# Mutating a minibinder against a DUF6752 protein

The target is a DUF6752 domain-containing protein from Nocardioides.

Target sequence: MDKVKRLLNSDLRARVEVLEKEIQESRQLNMRLAELVDVVTELLVPLAERDEEGARQLLARYRNEVDSTMAGDRVGRDSSQ

Starting binder: QRRRRRRRRRLMEKNVRNAQENFSSLEGDEDGGGIALEVIEFLLEQIDSLSDEKEKEKDPDEKEDIQDVIDYLTEVAAIIARAA

Predicted structure:
């Protein structure tokens, strides 16, 4: 009986971990889609003004924000150690 | 959800119209080609990445959301490329 309960608990835990991963991936996708639309909106201004430095700074900030969001809290927490 | 999808589509449509209007003036100045190419390269990178993400995605609503943004990025890139 205890062996069966441990096997069921292990299976349930694995299924929860899969669902949590899928939910997090969906949230990251939705964030990425929204950020892409936003960064393109913001890029139109410096592009029309020929502001090369401004456009590159926006691209760099987008790439940093995407990396942080997609990686979760790893970068922020790792810096405290 | 359906409300979030509608808002995103409206914003993308507005941005396409703004790009079409703004890049009429870009056509008159050919010195801006370098930054325009960098922006196009960025858009193509995101399109390629989103295409991979769409193939992995099993939820048809999320696939549609990804494709909507791919179409948007493609149209913006084409507008910039014609102006450059």
């Amino acid at each position: 009986m205890d062996k069966v309960k441990r096997l069921l608990n292990s299976d349930l835990r694995a299924r929860v971990e899969v669902l949590e991963k899928e939910i997090q991936e969906s949230r990251q996708l939705n964030m990425r889609l929204a950020e892409l639309v936003d960064v393109v909106t913001e890029l139109l201004v410096p592009l029309a003004e020929r502001d090369e430095e401004g456009a590159r700074q926006l691209l760099a900030r987008y790439r940093n924000e995407v990396d942080s969001t997609m990686a979760g809290d790893r970068v922020g927490r790792d810096s405290s150690q | 959800q359906r409300r979030r999808r509608r808002r995103r589509r409206r914003l993308m449509e507005k941005n396409v119209r703004n790009a079409q209007e703004n890049f009429s003036s870009l056509e008159g100045d050919e010195d801006g080609g370098g930054i325009a190419l960098e922006v196009i390269e960025f858009l193509l990178e995101q399109i390629d990445s989103l295409s991979d993400e769409k193939e992995k995605e099993k939820d048809p609503d999320e696939k549609e959301d990804i494709q909507d943004v791919i179409d948007y990025l493609t149209e913006v890139a084409a507008i910039i490329a014609r102006a450059a």

Every structure and binding outcome here comes from computation rather than measurement.

## N15L, F23A, I35F

This candidate's predicted binding underperforms the starting binder, our template. The binder's L15 still touches target T41 but cannot make asparagine's hydrogen bond, and A23 gives up phenylalanine's contacts with target L44, L47 and A48. Either loss could matter, while F35 keeps isoleucine's partners.

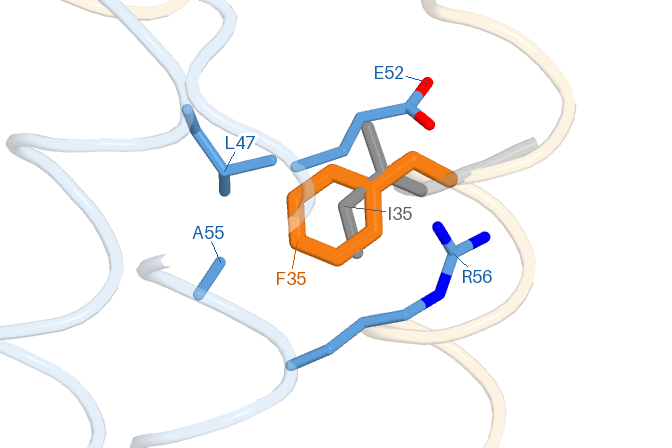
I35F, old side chain gray and new orange, with target L47, E52, A55 and R56 in blue. Only one of the repeated predictions is pictured each time, with dashes for its possible hydrogen bonds; some don't hold up in repeat predictions, and the text doesn't count them.

## N15F, A19V, F42L

The binder bearing these mutations is predicted to stick far worse than the template. No reliable complex emerges, so only the old contacts guide us: N15 hydrogen-bonds to target T41, and F42 lies against target L36, V39, L43, L59 and Y62, a patch leucine may underfill.

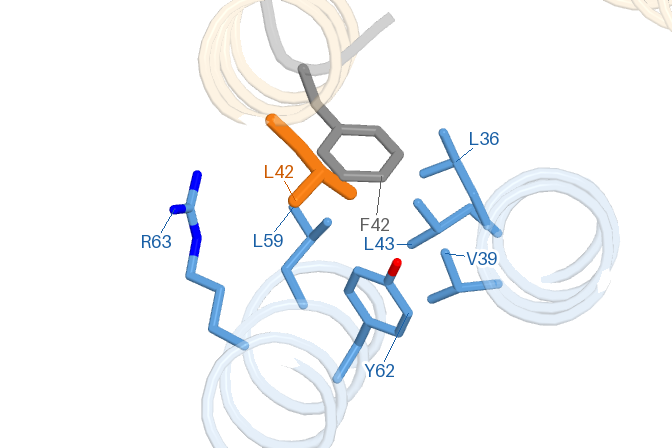
F42L with target L36, V39, L43, L59 and Y62.

## I35D, S49Q, V69Y

With these mutations, modelled binding gets far worse, and the binder's placement is uncertain. Aspartate puts a negative charge where I35 meets target L47, A55 and the acidic E52, plausibly a poor match. The larger Q49 and Y69 might also disturb contacts with target R32 and L33, respectively.

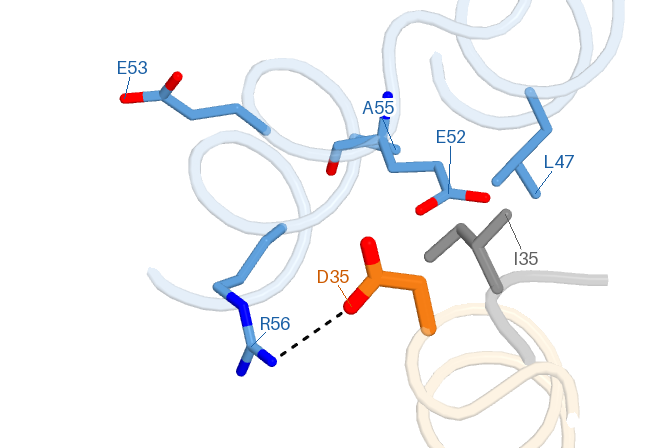
I35D with target L47, E52, A55 and R56.

## D31L, G32S, Q46E

This variant outperforms the template in predicted binding. In the binder's loop, L31 settles against target L47 and R50, where aspartate had no stable partner, and S32 adds a hydrogen bond to target E52. On helix 2, E46 turns a hydrogen bond with target R32 into a salt bridge. Each suits its neighbours, though their contributions cannot be separated. This becomes the template.

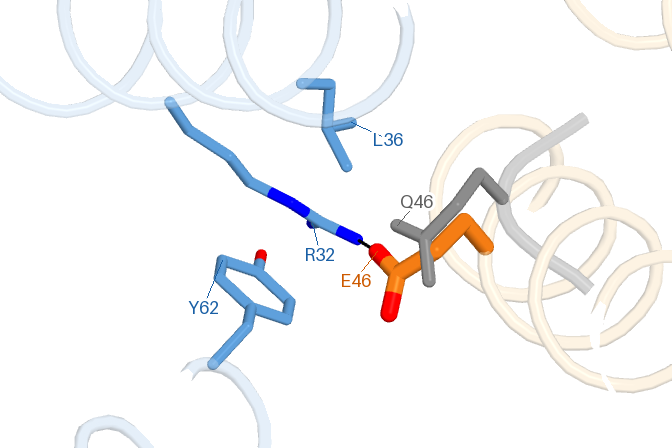
Q46E with target R32, L36 and Y62.

## D29W, V69F, Y72I

This binder is expected to stick far worse than the template and cannot be placed reliably. In the template, V69 rests on target L33, and Y72 covers target V37 and V40. Enlarging one and shrinking the other may spoil helix 3's fit, while W29 could disturb the loop's backbone hydrogen bond to target R50.

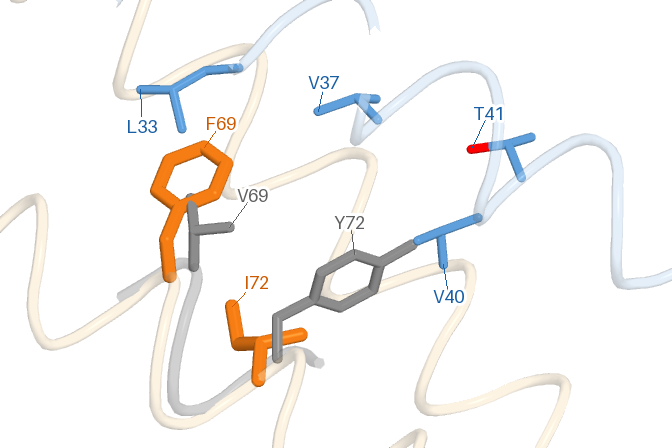
V69F and Y72I with target L33, V37, V40 and T41.

## L11I, A19I, L50N

Here computed binding gets worse. I11 and I19 keep the contacts with target V37 and L44, while N50 trades packing against target L36 for a hydrogen bond to target R32. That may be a poor exchange, but other binder residues pick up L36, so the cause is unclear.

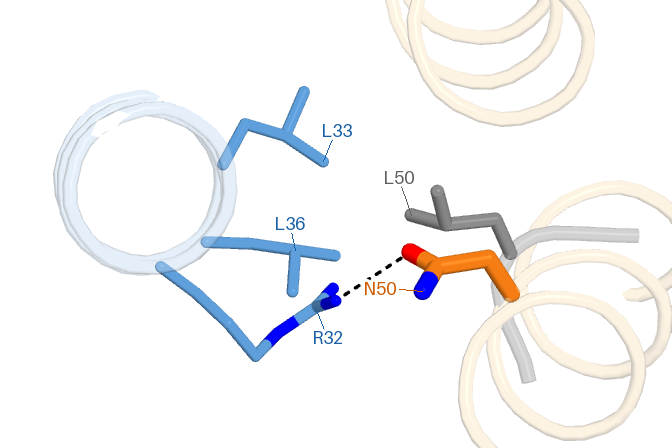
L50N with target R32, L33 and L36.

## F23L, I35V, L43R

Predicted binding falls far short of the template's, with no dependable structure to inspect. F23 and I35 both touch target L47, and both shrink. Arginine at 43 also brings a charge near the nonpolar target V40, which could be costly to bury.

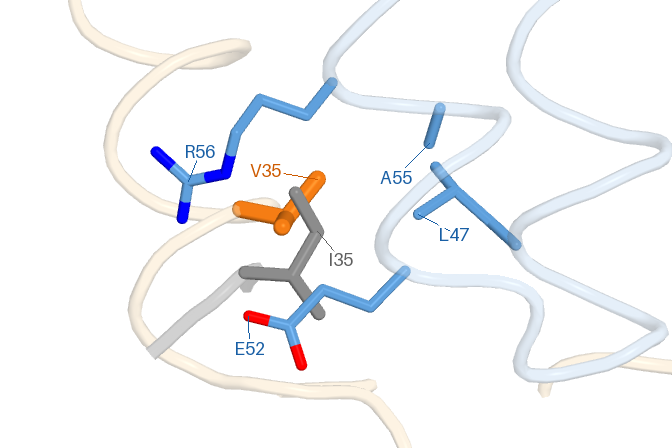
I35V with target L47, E52, A55 and R56.

## N15F, I35P, V69I

The binder carrying these is modelled as sticking far worse than the template, again without a trustworthy arrangement. Proline lacks a backbone NH and may distort helix 2 where I35 meets target L47, E52, A55 and R56. F15 also cannot supply asparagine's hydrogen bond to target T41.

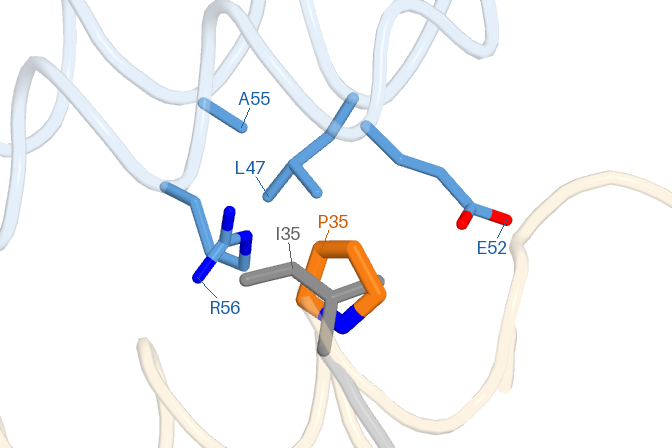
I35P with target L47, E52, A55 and R56.

## E30Q, E45R, E62I

With this set, predicted binding stays about where it was. R45 loses the salt bridge to target R63, and I62 loses the hydrogen bond to target S26, only grazing target L29. Q30, like glutamate, just brushes target R50. The lost interactions seem dispensable here, and the template stays.

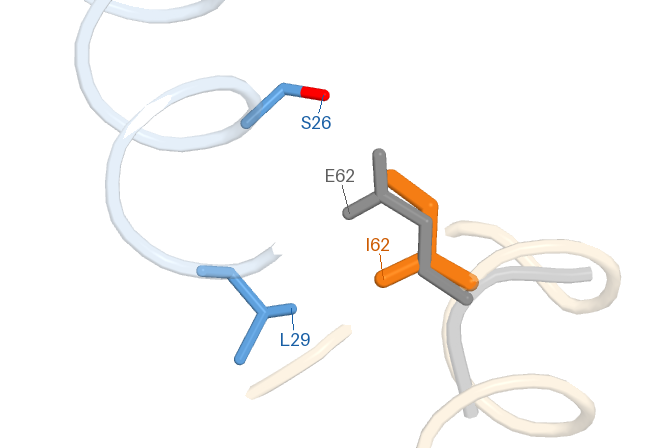
E62I with target S26 and L29.

## F23L, D29G, F42W

This candidate's computed binding roughly parallels the template's. The larger W42 adds target L36, V40 and R63 while leaving V39. However, L23 retreats from target L44, L47 and A48, and G29 loses the backbone hydrogen bond to target R50. Gains and losses may cancel, and nothing is carried forward.

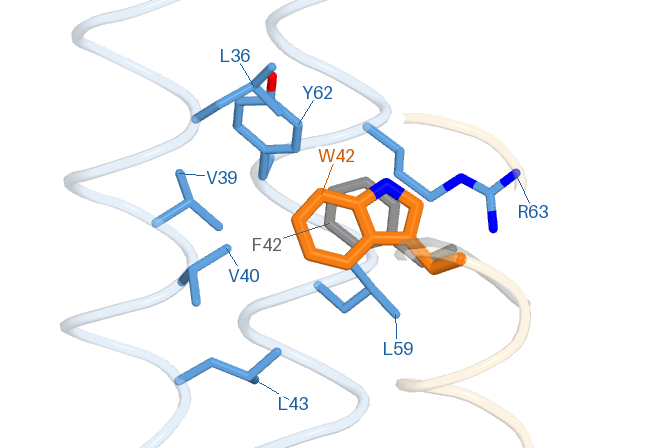
F42W with target L36, V40, L43, L59, Y62 and R63.

## A19G, S25V, L26I

The binder bearing these is predicted to stick better than the template. Positions 25 and 26, previously without stable contacts, now both make backbone hydrogen bonds to target R50. V25 meets target A48, and I26 covers target L44, L47 and A48. G19 largely releases target L44, perhaps letting helix 1 resettle against this nonpolar patch. All three enter the template.

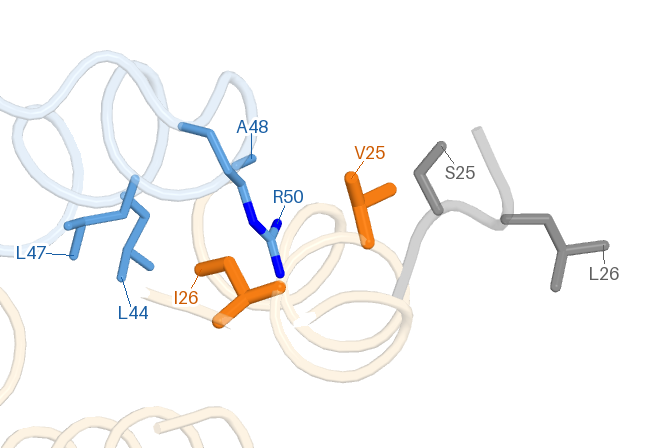
L26I and S25V with target L44, L47, A48 and R50, the old binder superposed on the new pose.

## E30Q, L31G, E57Q

This time modelled binding gets worse. G31 has no side chain to replace leucine against target L47 and R50, and Q30 touches that arginine without the former backbone hydrogen bond. The loop's loosened hold probably outweighs Q57's new contact with target L29.

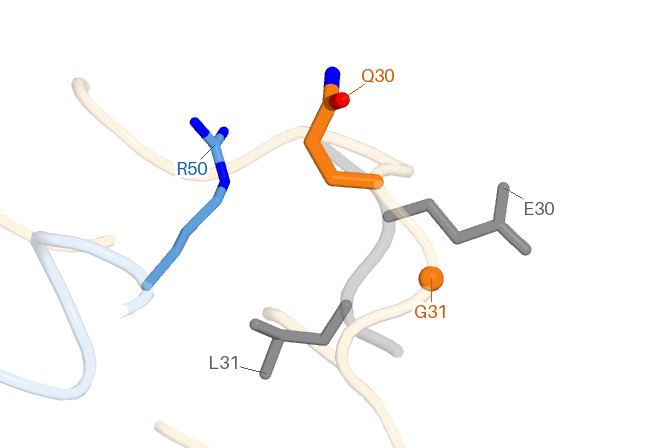
L31G and E30Q with target R50, the old binder superposed on the new pose.

## G19V, E38D, E62Y

This variant badly underperforms the template in predicted binding. Yet V19 gains packing against target L44, D38 keeps the salt bridge to target R56 despite losing its packing there, and the binder's Y62 still hydrogen-bonds to target S26. Helix 1's contacts shift, but nothing clearly explains so large a drop.

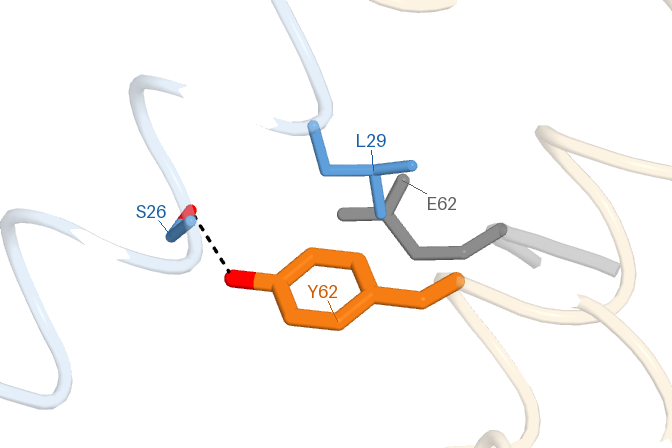
E62Y with target S26 and L29, the old binder superposed on the new pose.

## N15L, S32E, I66G

This binder is expected to stick worse than the template. L15 loses the hydrogen bond that N15 now makes to target D38. E32 replaces serine's hydrogen bond to target E52 with a nearby like charge, and G66 largely abandons target L29 and L33. Any of these could contribute.

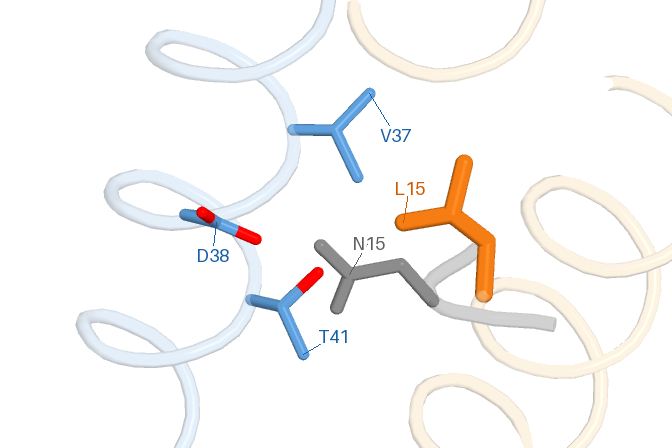
N15L with target V37, D38 and T41.

## I26F, E57K, Y72F

For this candidate, computed binding gets worse. Though larger, F26 loses isoleucine's contacts with target L44 and L47, suggesting that shape matters more than bulk. F72 still covers target V37 and V40 but lacks the hydroxyl that bonds to target T41. K57 only skims the target.

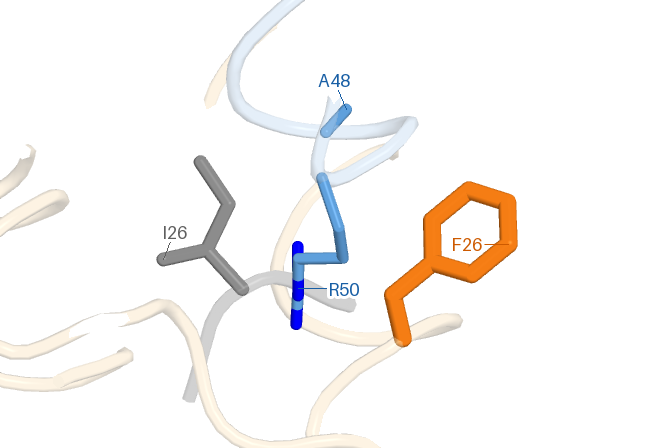
I26F with target A48 and R50, the old binder superposed on the new pose.

## L31F, L43W, E62V

Predicted binding falls far below the template's. F31 keeps target L47 but loses R50, and W43 reaches target L43 as well as V40, possibly crowding the interface. V62 drops the hydrogen bond to target S26, although the E62I candidate tolerated that loss, making the added bulk more suspect.

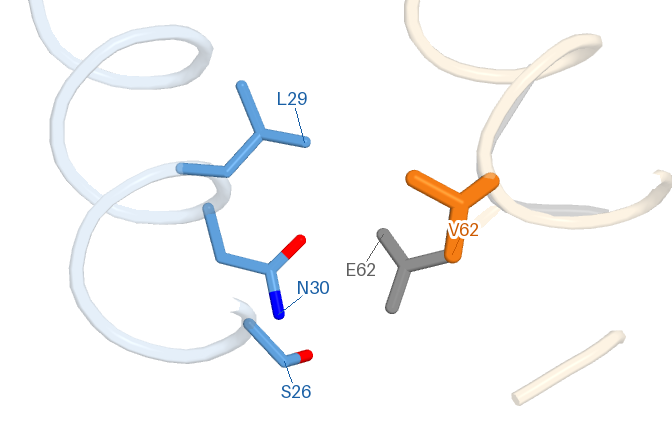
E62V with target S26, L29 and N30.

## E38A, E57Q, Y72N

The binder with these mutations is predicted to stick far worse than the template. A38 forfeits the salt bridge to target R56, and the short, polar N72 no longer engages target V37, V40 or T41. Helices 2 and 3 probably each lose an anchor, which Q57's contact with target L29 cannot offset.

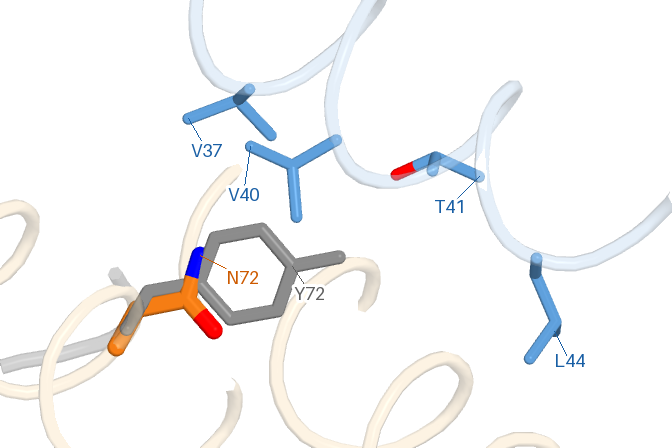
Y72N with target V37, V40, T41 and L44.

## A19G, S25V, L26I, D31L, G32S and Q46E together

The best design carries these six mutations. It is predicted to bind far better than the starting binder, with a confidently modelled interface.

Final sequence: QRRRRRRRRRLMEKNVRNGQENFSVIEGDELSGGIALEVIEFLLEEIDSLSDEKEKEKDPDEKEDIQDVIDYLTEVAAIIARAA

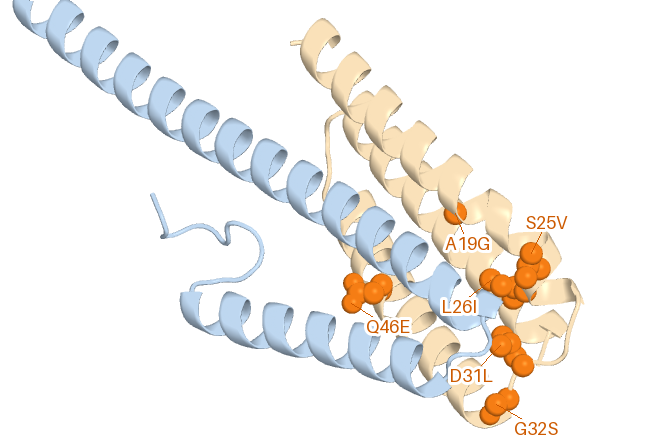
The final complex, target pale blue and binder pale orange, with mutated side chains as orange spheres.

## What this target wants

The predictions favor aliphatic side chains around target L44, L47 and A48, supplied by the binder's V25, I26 and L31, with backbone hydrogen bonds to target R50 alongside. They also favor keeping I35, an aromatic ring at 42 against target L59 and Y62, and tyrosine at 72, which combines packing with a hydrogen bond to target T41.

Around that core, the preferred pairings are binder N15 with target D38 or T41, S32 with target E52, E38 with target R56, and E46 with target R32. The polar contacts at binder positions 45 and 62 appear more negotiable.

Candidates fare worse in the predictions with nonpolar residues at 15, acids facing target E52, glycine at 31 or 66, bulkier groups at 26, 31, 43 or 69, or replacements for I35 or Y72. Since mutations always come in threes, each single-position preference remains an inference.